Substitutions in a minibinder against SsrA-binding protein

The target was SsrA-binding protein from the Patescibacteria group: MKKIINRKARFNYQLGERIEAGVVLTGAEVKSAKLGQVSLNESFARIDGKGEAWLVNAHIHPYKFASNENYEPTRSRKLLLKKAEIEHLLKELEGKNLSLIPTAIYTKKNRVKVELTIGKGKKQWDKRQTIKKREQDREAGRLMRQKR

The starting design was an 85-residue minibinder: DDYIRAYLRLLRLLEEREERIARRTNVGRGELERLVGRFLEEQQGEMFERLKNAKSPEERRRVYRQGLNEFDNFIKVELRRRRRQ

The site combined a target helix carrying Leu90, Leu93 and Glu94, strands carrying Phe44, Arg46 and Val56, and neighboring loops. The binder's first helix lay against the target's Leu90 and the stretch from Arg46 to Gly51, while its second reached from the target's Val56 to Glu94. All structures and binding effects here were computed predictions, plausible but not measured. Each variant was compared with the baseline, the best design up to that point.

The first variant, Arg34Ile, replaced a second-helix arginine that only grazed the target's Asn57. It was computed to be favorable and became the baseline. Isoleucine rested against Asn57, suggesting that a compact, branched side chain fitted there better than a long, flexible cation.

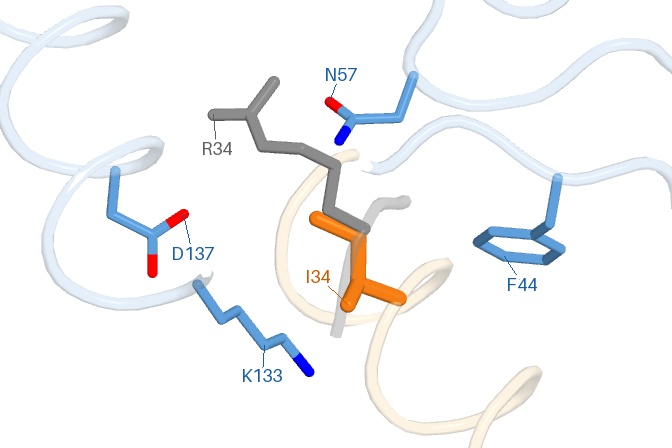
Arg34Ile, with the old side chain gray, the new one orange and target residues, including Phe44 and Asn57, blue. Dashes in these pictures mark polar contacts in a single prediction; only those that persist from model to model count as bonds in the text.

Glu49Ser shortened a second-helix residue that had no lasting contact with the target. The modelled interaction got weaker. Serine brushed the target's Glu94, the binder shifted, and its Leu11 left the target's Gly49. Serine's lower preference for helices may have contributed.

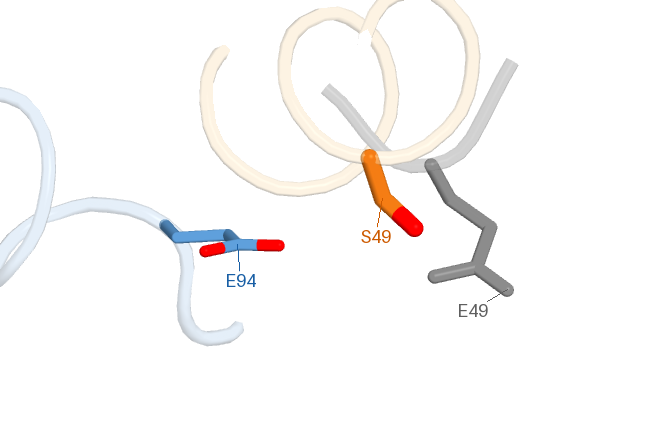
Glu49Ser beside the target's Glu94.

Glu18Ala, Ile34Val and Glu41Gln came together. On the first helix, Glu18 had formed a salt bridge with the target's Arg46. On the second, Ile34 had touched the target's Asn57, and Glu41 had met its Asn97 and hydrogen-bonded to its Ser99. The variant performed about equally in silico and was not kept. Valine still reached Asn57 and glutamine lay against Ser99, but the bridge and hydrogen bond were gone, so neither appeared essential.

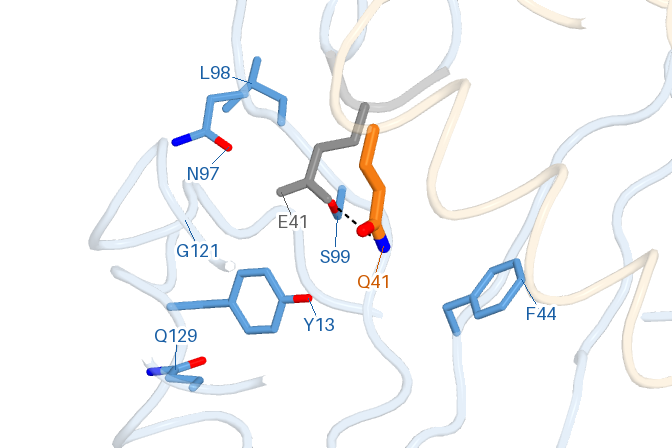
Glu41Gln with the target's Tyr13, Asn97 and Ser99.

Tyr3Phe, Glu33Val and Lys52Arg altered both helices. The binder's Tyr3 had hydrogen-bonded to the target's Glu94, with which Lys52 formed a salt bridge, while Glu33 had touched the target's Val56 and hydrogen-bonded to its Ser76. The variant underperformed badly in silico. Arginine preserved the bridge, but the binder moved and both hydrogen bonds vanished. Removing those polar groups was a plausible cause, though no single substitution could be blamed.

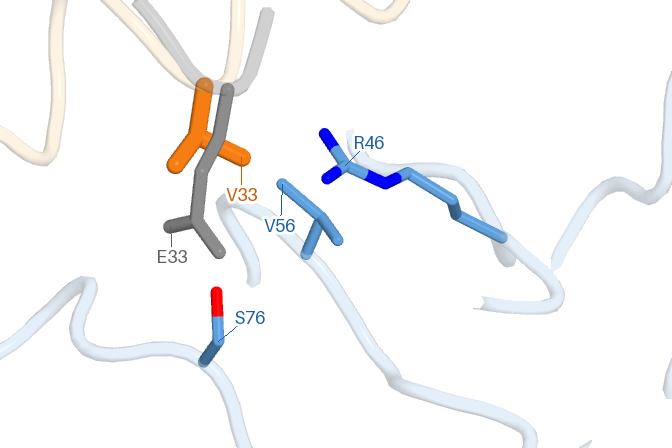
Glu33Val with the target's Arg46, Val56 and Ser76.

Asp1Trp, Glu18Gln and Gly45Lys replaced two acids, paired respectively with the target's Lys91 and Arg46, and a second-helix glycine that skimmed its Glu94 and Gly95. The combination was computed to be unfavorable. Both salt bridges disappeared, and lysine pressed against the target's Gly95 and Lys96. The binder's Glu33 also switched target partners from Ser76 to Arg46. Either lost charge pairing or added bulk could have been responsible.

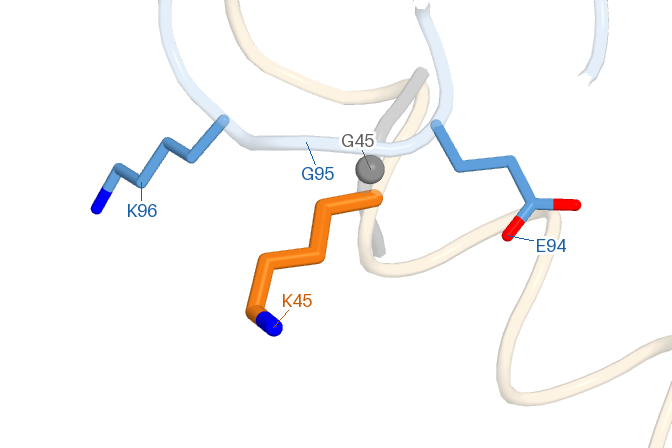
Gly45Lys with the target's Glu94, Gly95 and Lys96.

Glu41His alone changed the glutamate that met the target's Asn97 and Ser99. The modelled interaction weakened. Histidine kept both contacts, including the hydrogen bond, so they did not explain the decline.

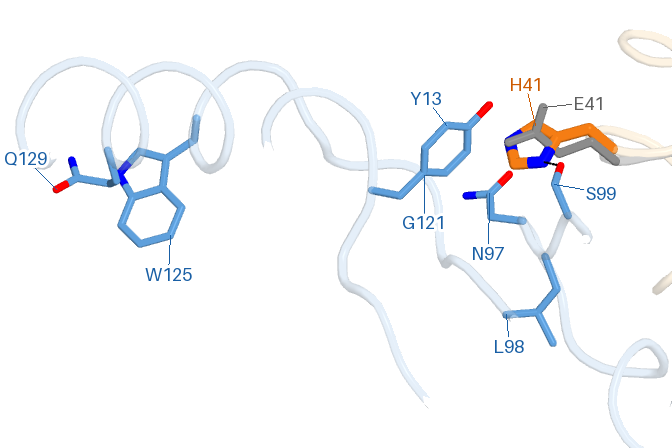
Glu41His near the target's Tyr13, Asn97 and Ser99.

Tyr3Ser, Leu8Thr and Glu41Ser shrank three binder side chains. Tyr3 had engaged the target's Glu94, Leu8 its Gly49 and Leu90, and Glu41 its Asn97 and Ser99. The result was computed to be strongly unfavorable. Both serines hardly reached the target, and threonine kept only Gly49. The binder shifted, gaining backbone hydrogen bonds to Asn97 but loosening its first helix's hold. The small polar residues probably filled the interface too poorly.

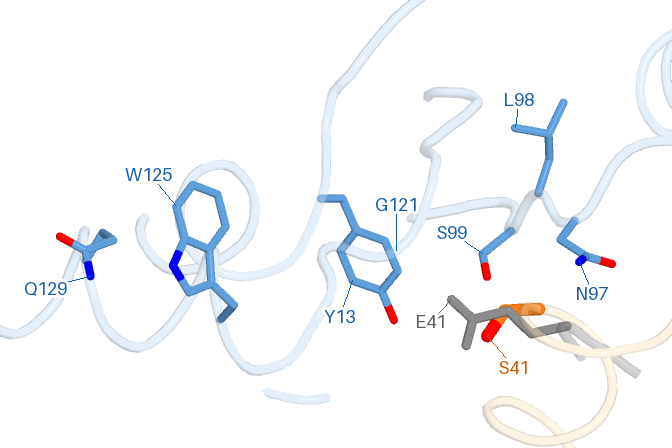
Glu41Ser with the target's Asn97, Leu98 and Ser99.

Glu33Asp, Leu35Phe and Glu41His all lay on the second helix. Glu33 had contacted the target's Val56 and Ser76, and Glu41 its Asn97 and Ser99, while Leu35 had no regular partner. The variant underperformed in silico. In a shifted arrangement, aspartate kept Ser76 and paired with the target's Arg46, and histidine added a hydrogen bond to the target's Leu98 backbone. Extra bonds thus did not guarantee improvement. Glu41His, unfavorable alone, was a reasonable suspect.

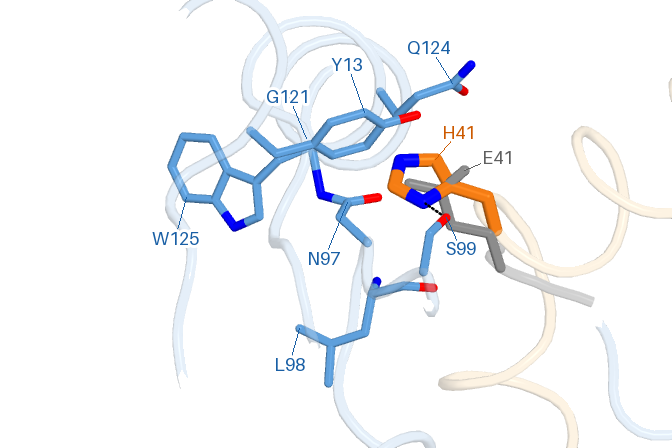
Glu41His with the target's Asn97, Leu98 and Ser99.

Asp1Ser removed the acid at the binder's amino terminus that paired with the target's Lys91. The modelled interaction was essentially unchanged, and the baseline stayed. Serine found no stable partner. The salt bridge was presumably worth little, as is common at flexible, water-exposed chain ends.

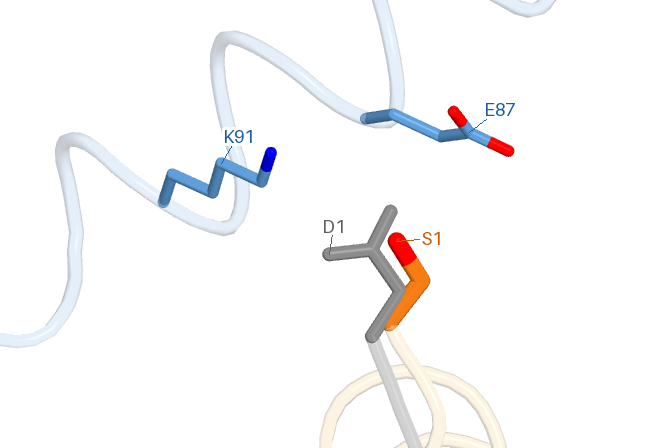
Asp1Ser with the target's Glu87 and Lys91.

Glu33Pro replaced the glutamate spanning the target's Val56 and Ser76. It was computed to be unfavorable. Proline made only glancing contacts and no hydrogen bond to Ser76. Lacking a backbone amide hydrogen, it may also have strained the helix.

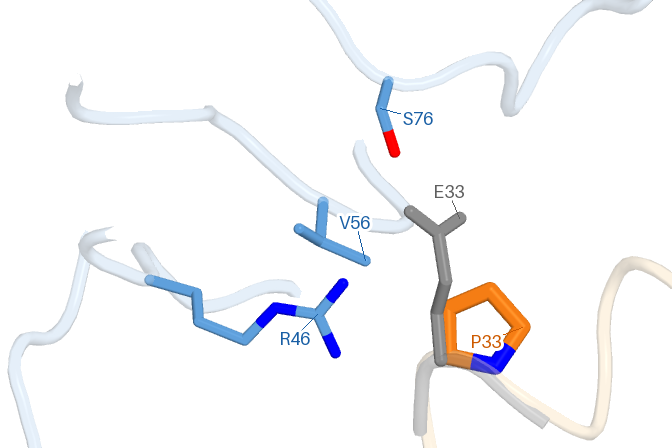
Glu33Pro with the target's Arg46, Val56 and Ser76.

Ile34Ser exchanged the isoleucine resting on the target's Asn57 for a small polar residue. The modelled interaction got weaker. Serine lost Asn57 and merely brushed the target's Phe44. Together with arginine and valine, it suggested that this position preferred moderate, branched, nonpolar bulk.

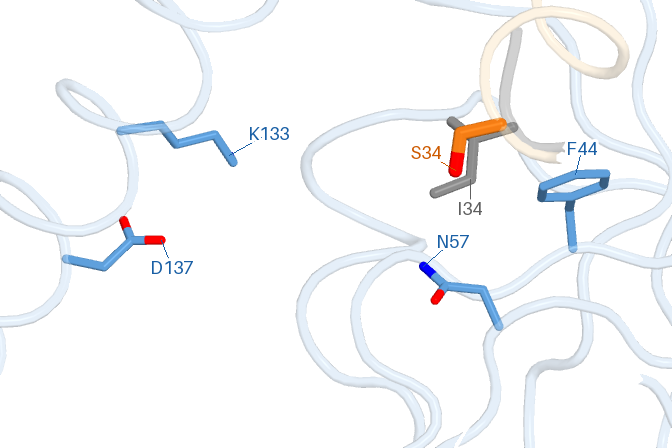
Ile34Ser with the target's Phe44 and Asn57.

Glu15Lys, Glu41Ala and Gln44Asp changed three polar binder residues. Glu15, on the first helix, had paired with the target's Arg46, touched its Asp48 and hydrogen-bonded to its Gly49 backbone. Glu41 had bonded to the target's Ser99, and Gln44 to the backbone of its Leu93 and Leu98. The variant underperformed severely in silico and could not be placed reliably, leaving its contacts unknown. Chemically, lysine might have repelled Arg46, while neither alanine nor aspartate offered a side-chain donor for hydrogen bonds to the target's backbone.

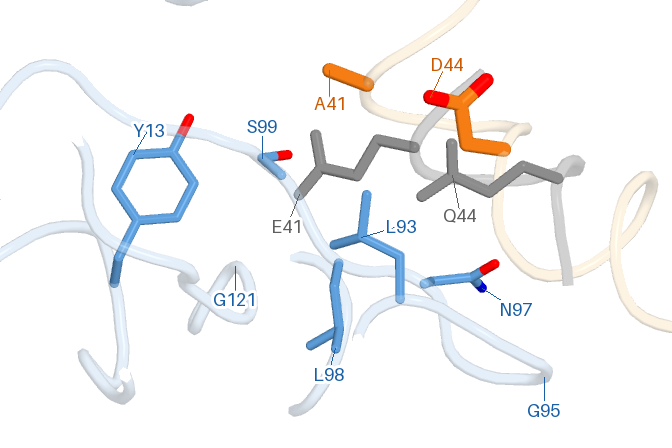
Glu41Ala and Gln44Asp with the target's Leu93, Leu98 and Ser99.

Glu15Asp, Glu33Leu and Phe48Tyr followed. The binder's Glu15 had engaged the target's Arg46, Asp48 and Gly49, Glu33 its Val56 and Ser76, and second-helix Phe48 its Glu94. The modelled interaction got much weaker. Aspartate kept the salt bridge but sat near the like-charged Asp48, and tyrosine gained a hydrogen bond to the target's Leu90 backbone. Leucine lost the Ser76 bond, echoing valine and proline at that position, although its share of the loss was not isolated.

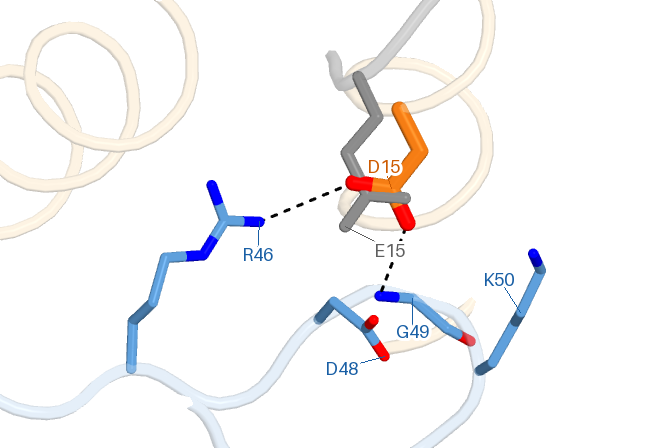
Glu15Asp with the target's Arg46, Asp48 and Gly49.

Asp1Ser, Gly37Ala and Phe48Leu were then combined. The binder's Asp1 had paired with the target's Lys91, second-helix Gly37 had grazed its Phe44, and Phe48 had leaned on its Glu94. The variant outperformed the baseline in silico, and all three substitutions were carried forward. On the target, leucine now reached Leu90 and Leu93 as well as Glu94, alanine met Phe44 and Val56, and the serine backbone hydrogen-bonded to Glu87. The binder shifted, and its Glu41 traded a hydrogen bond with the target's Ser99 for one with Tyr13. Better filling of two nonpolar patches seemed the likeliest reason, since Asp1Ser alone had been neutral, but the contributions could not be separated.

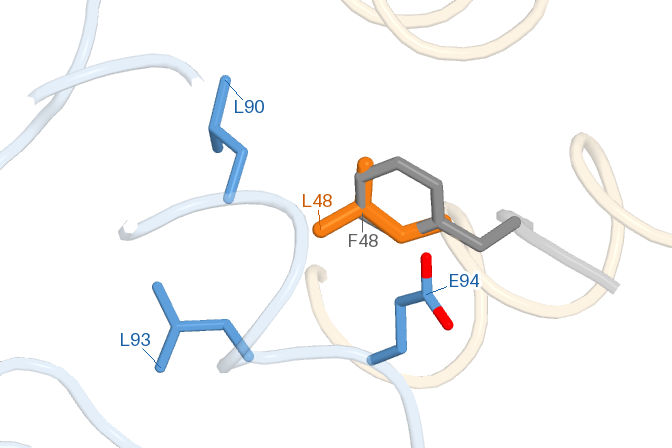
Phe48Leu with the target's Leu90, Leu93 and Glu94.

On this baseline, Glu33Asp shortened the acid contacting the target's Val56 and Ser76. It was computed to be about neutral and was not adopted. Aspartate lost Val56 but kept the Ser76 hydrogen bond, and the binder's Glu41 regained its bond to the target's Ser99. An acid reaching Ser76 apparently mattered more than its length.

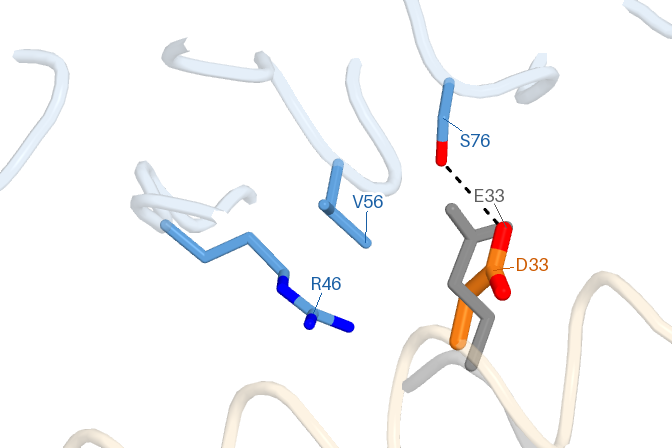
Glu33Asp with the target's Arg46, Val56 and Ser76.

Ala37Ser, Glu46Met and Leu48Phe changed the second helix. Ala37 had touched the target's Phe44 and Val56, Glu46 its Lys96, and Leu48 its Leu90, Leu93 and Glu94. The combination was computed to be highly unfavorable. Serine retained only Phe44 and phenylalanine only Glu94, while methionine had no lasting partner. This fitted the idea that the two nonpolar patches mattered, though losing Lys96 may also have counted.

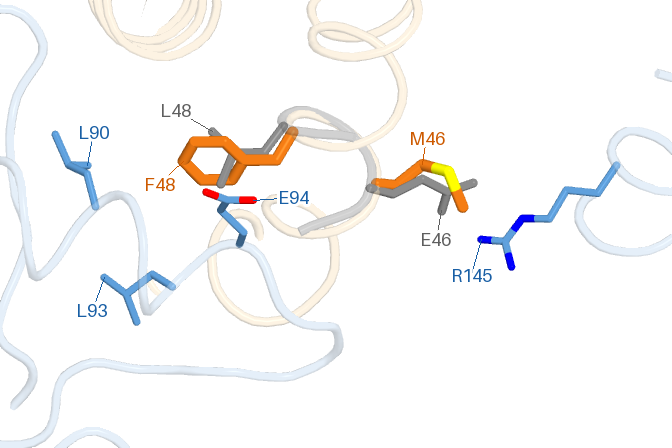
Leu48Phe and Glu46Met with the target's Leu90, Leu93 and Glu94, the old binder overlaid on the new pose.

Val36Glu, Gly45His and Lys52Ala also lay along the second helix. Val36 had rested on the target's Arg46, Gly45 had shared a backbone-to-backbone hydrogen bond with its Gly95, and Lys52 had formed a salt bridge with its Glu94. The modelled interaction got far weaker, and no trustworthy placement emerged. Crowding at Gly95, altered packing and the removed positive charge were all possible causes.

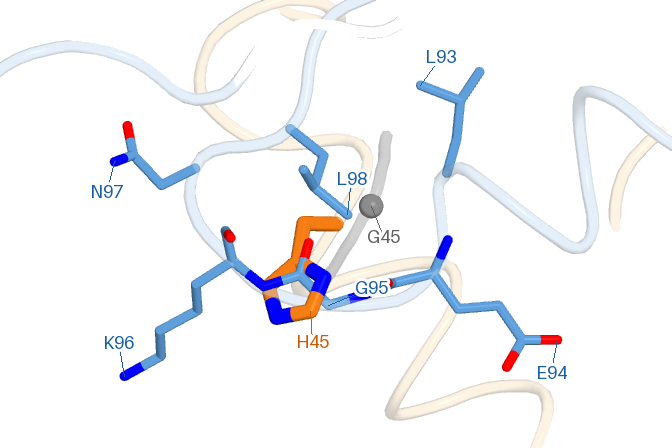
Gly45His with the target's Glu94, Gly95 and Lys96, the variant overlaid on the earlier design's pose.

Gly45His by itself put a ring where the binder's backbone had bonded to the target's Gly95. It underperformed by a wide margin in silico. Histidine lay against the target's Glu94, Gly95 and Lys96, but the backbone bond was lost, as was the packing of the binder's Glu46 and Lys52. Glycine probably allowed a close approach that a large side chain blocked, consistent with the earlier variant containing Gly45Lys.

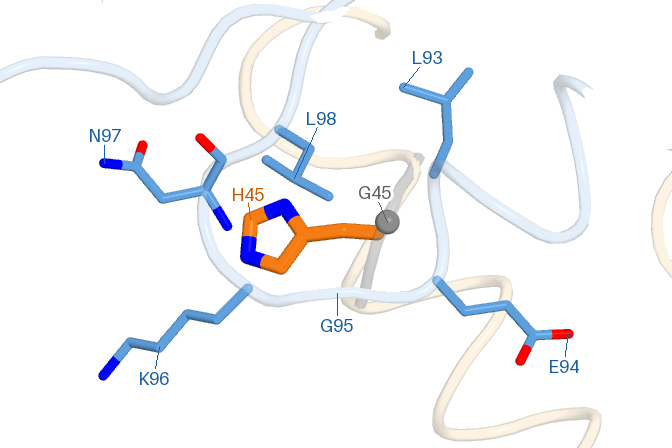
Gly45His with the target's Glu94, Gly95 and Lys96.

The best design overall carried Asp1Ser, Arg34Ile, Gly37Ala and Phe48Leu, and outperformed the start in silico with a confidently predicted interface: SDYIRAYLRLLRLLEEREERIARRTNVGRGELEILVARFLEEQQGEMLERLKNAKSPEERRRVYRQGLNEFDNFIKVELRRRRRQ

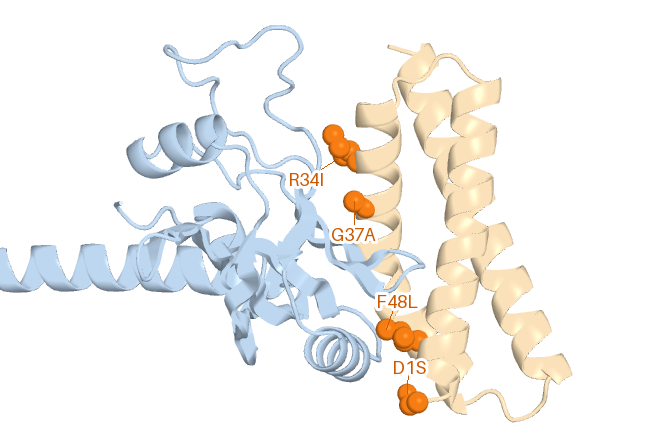
The whole final complex, with the target pale blue, the binder pale orange and side chains that differ from the start as orange spheres.

For this target, the predictions favored a closely fitting second helix with modest side chains. Single substitutions gave the clearest evidence, supporting glycine at binder position 45 against the target's Gly95, a branched nonpolar residue at 34 against its Asn57, and an acid at 33 reaching its Ser76. Combined substitutions pointed to alanine at 37 on the target's Phe44 and Val56, and leucine at 48 on its Leu90 and Leu93. Less directly, they supported keeping the binder's Tyr3 and Lys52 at the target's Glu94, Leu8 by its Gly51, and Glu15 at its Arg46, whereas the salt bridges from binder positions 1 and 18 seemed dispensable. The predictions argued against bulk at binder position 45, proline or other nonpolar residues at 33, serine at 34 or 49, and histidine at 41.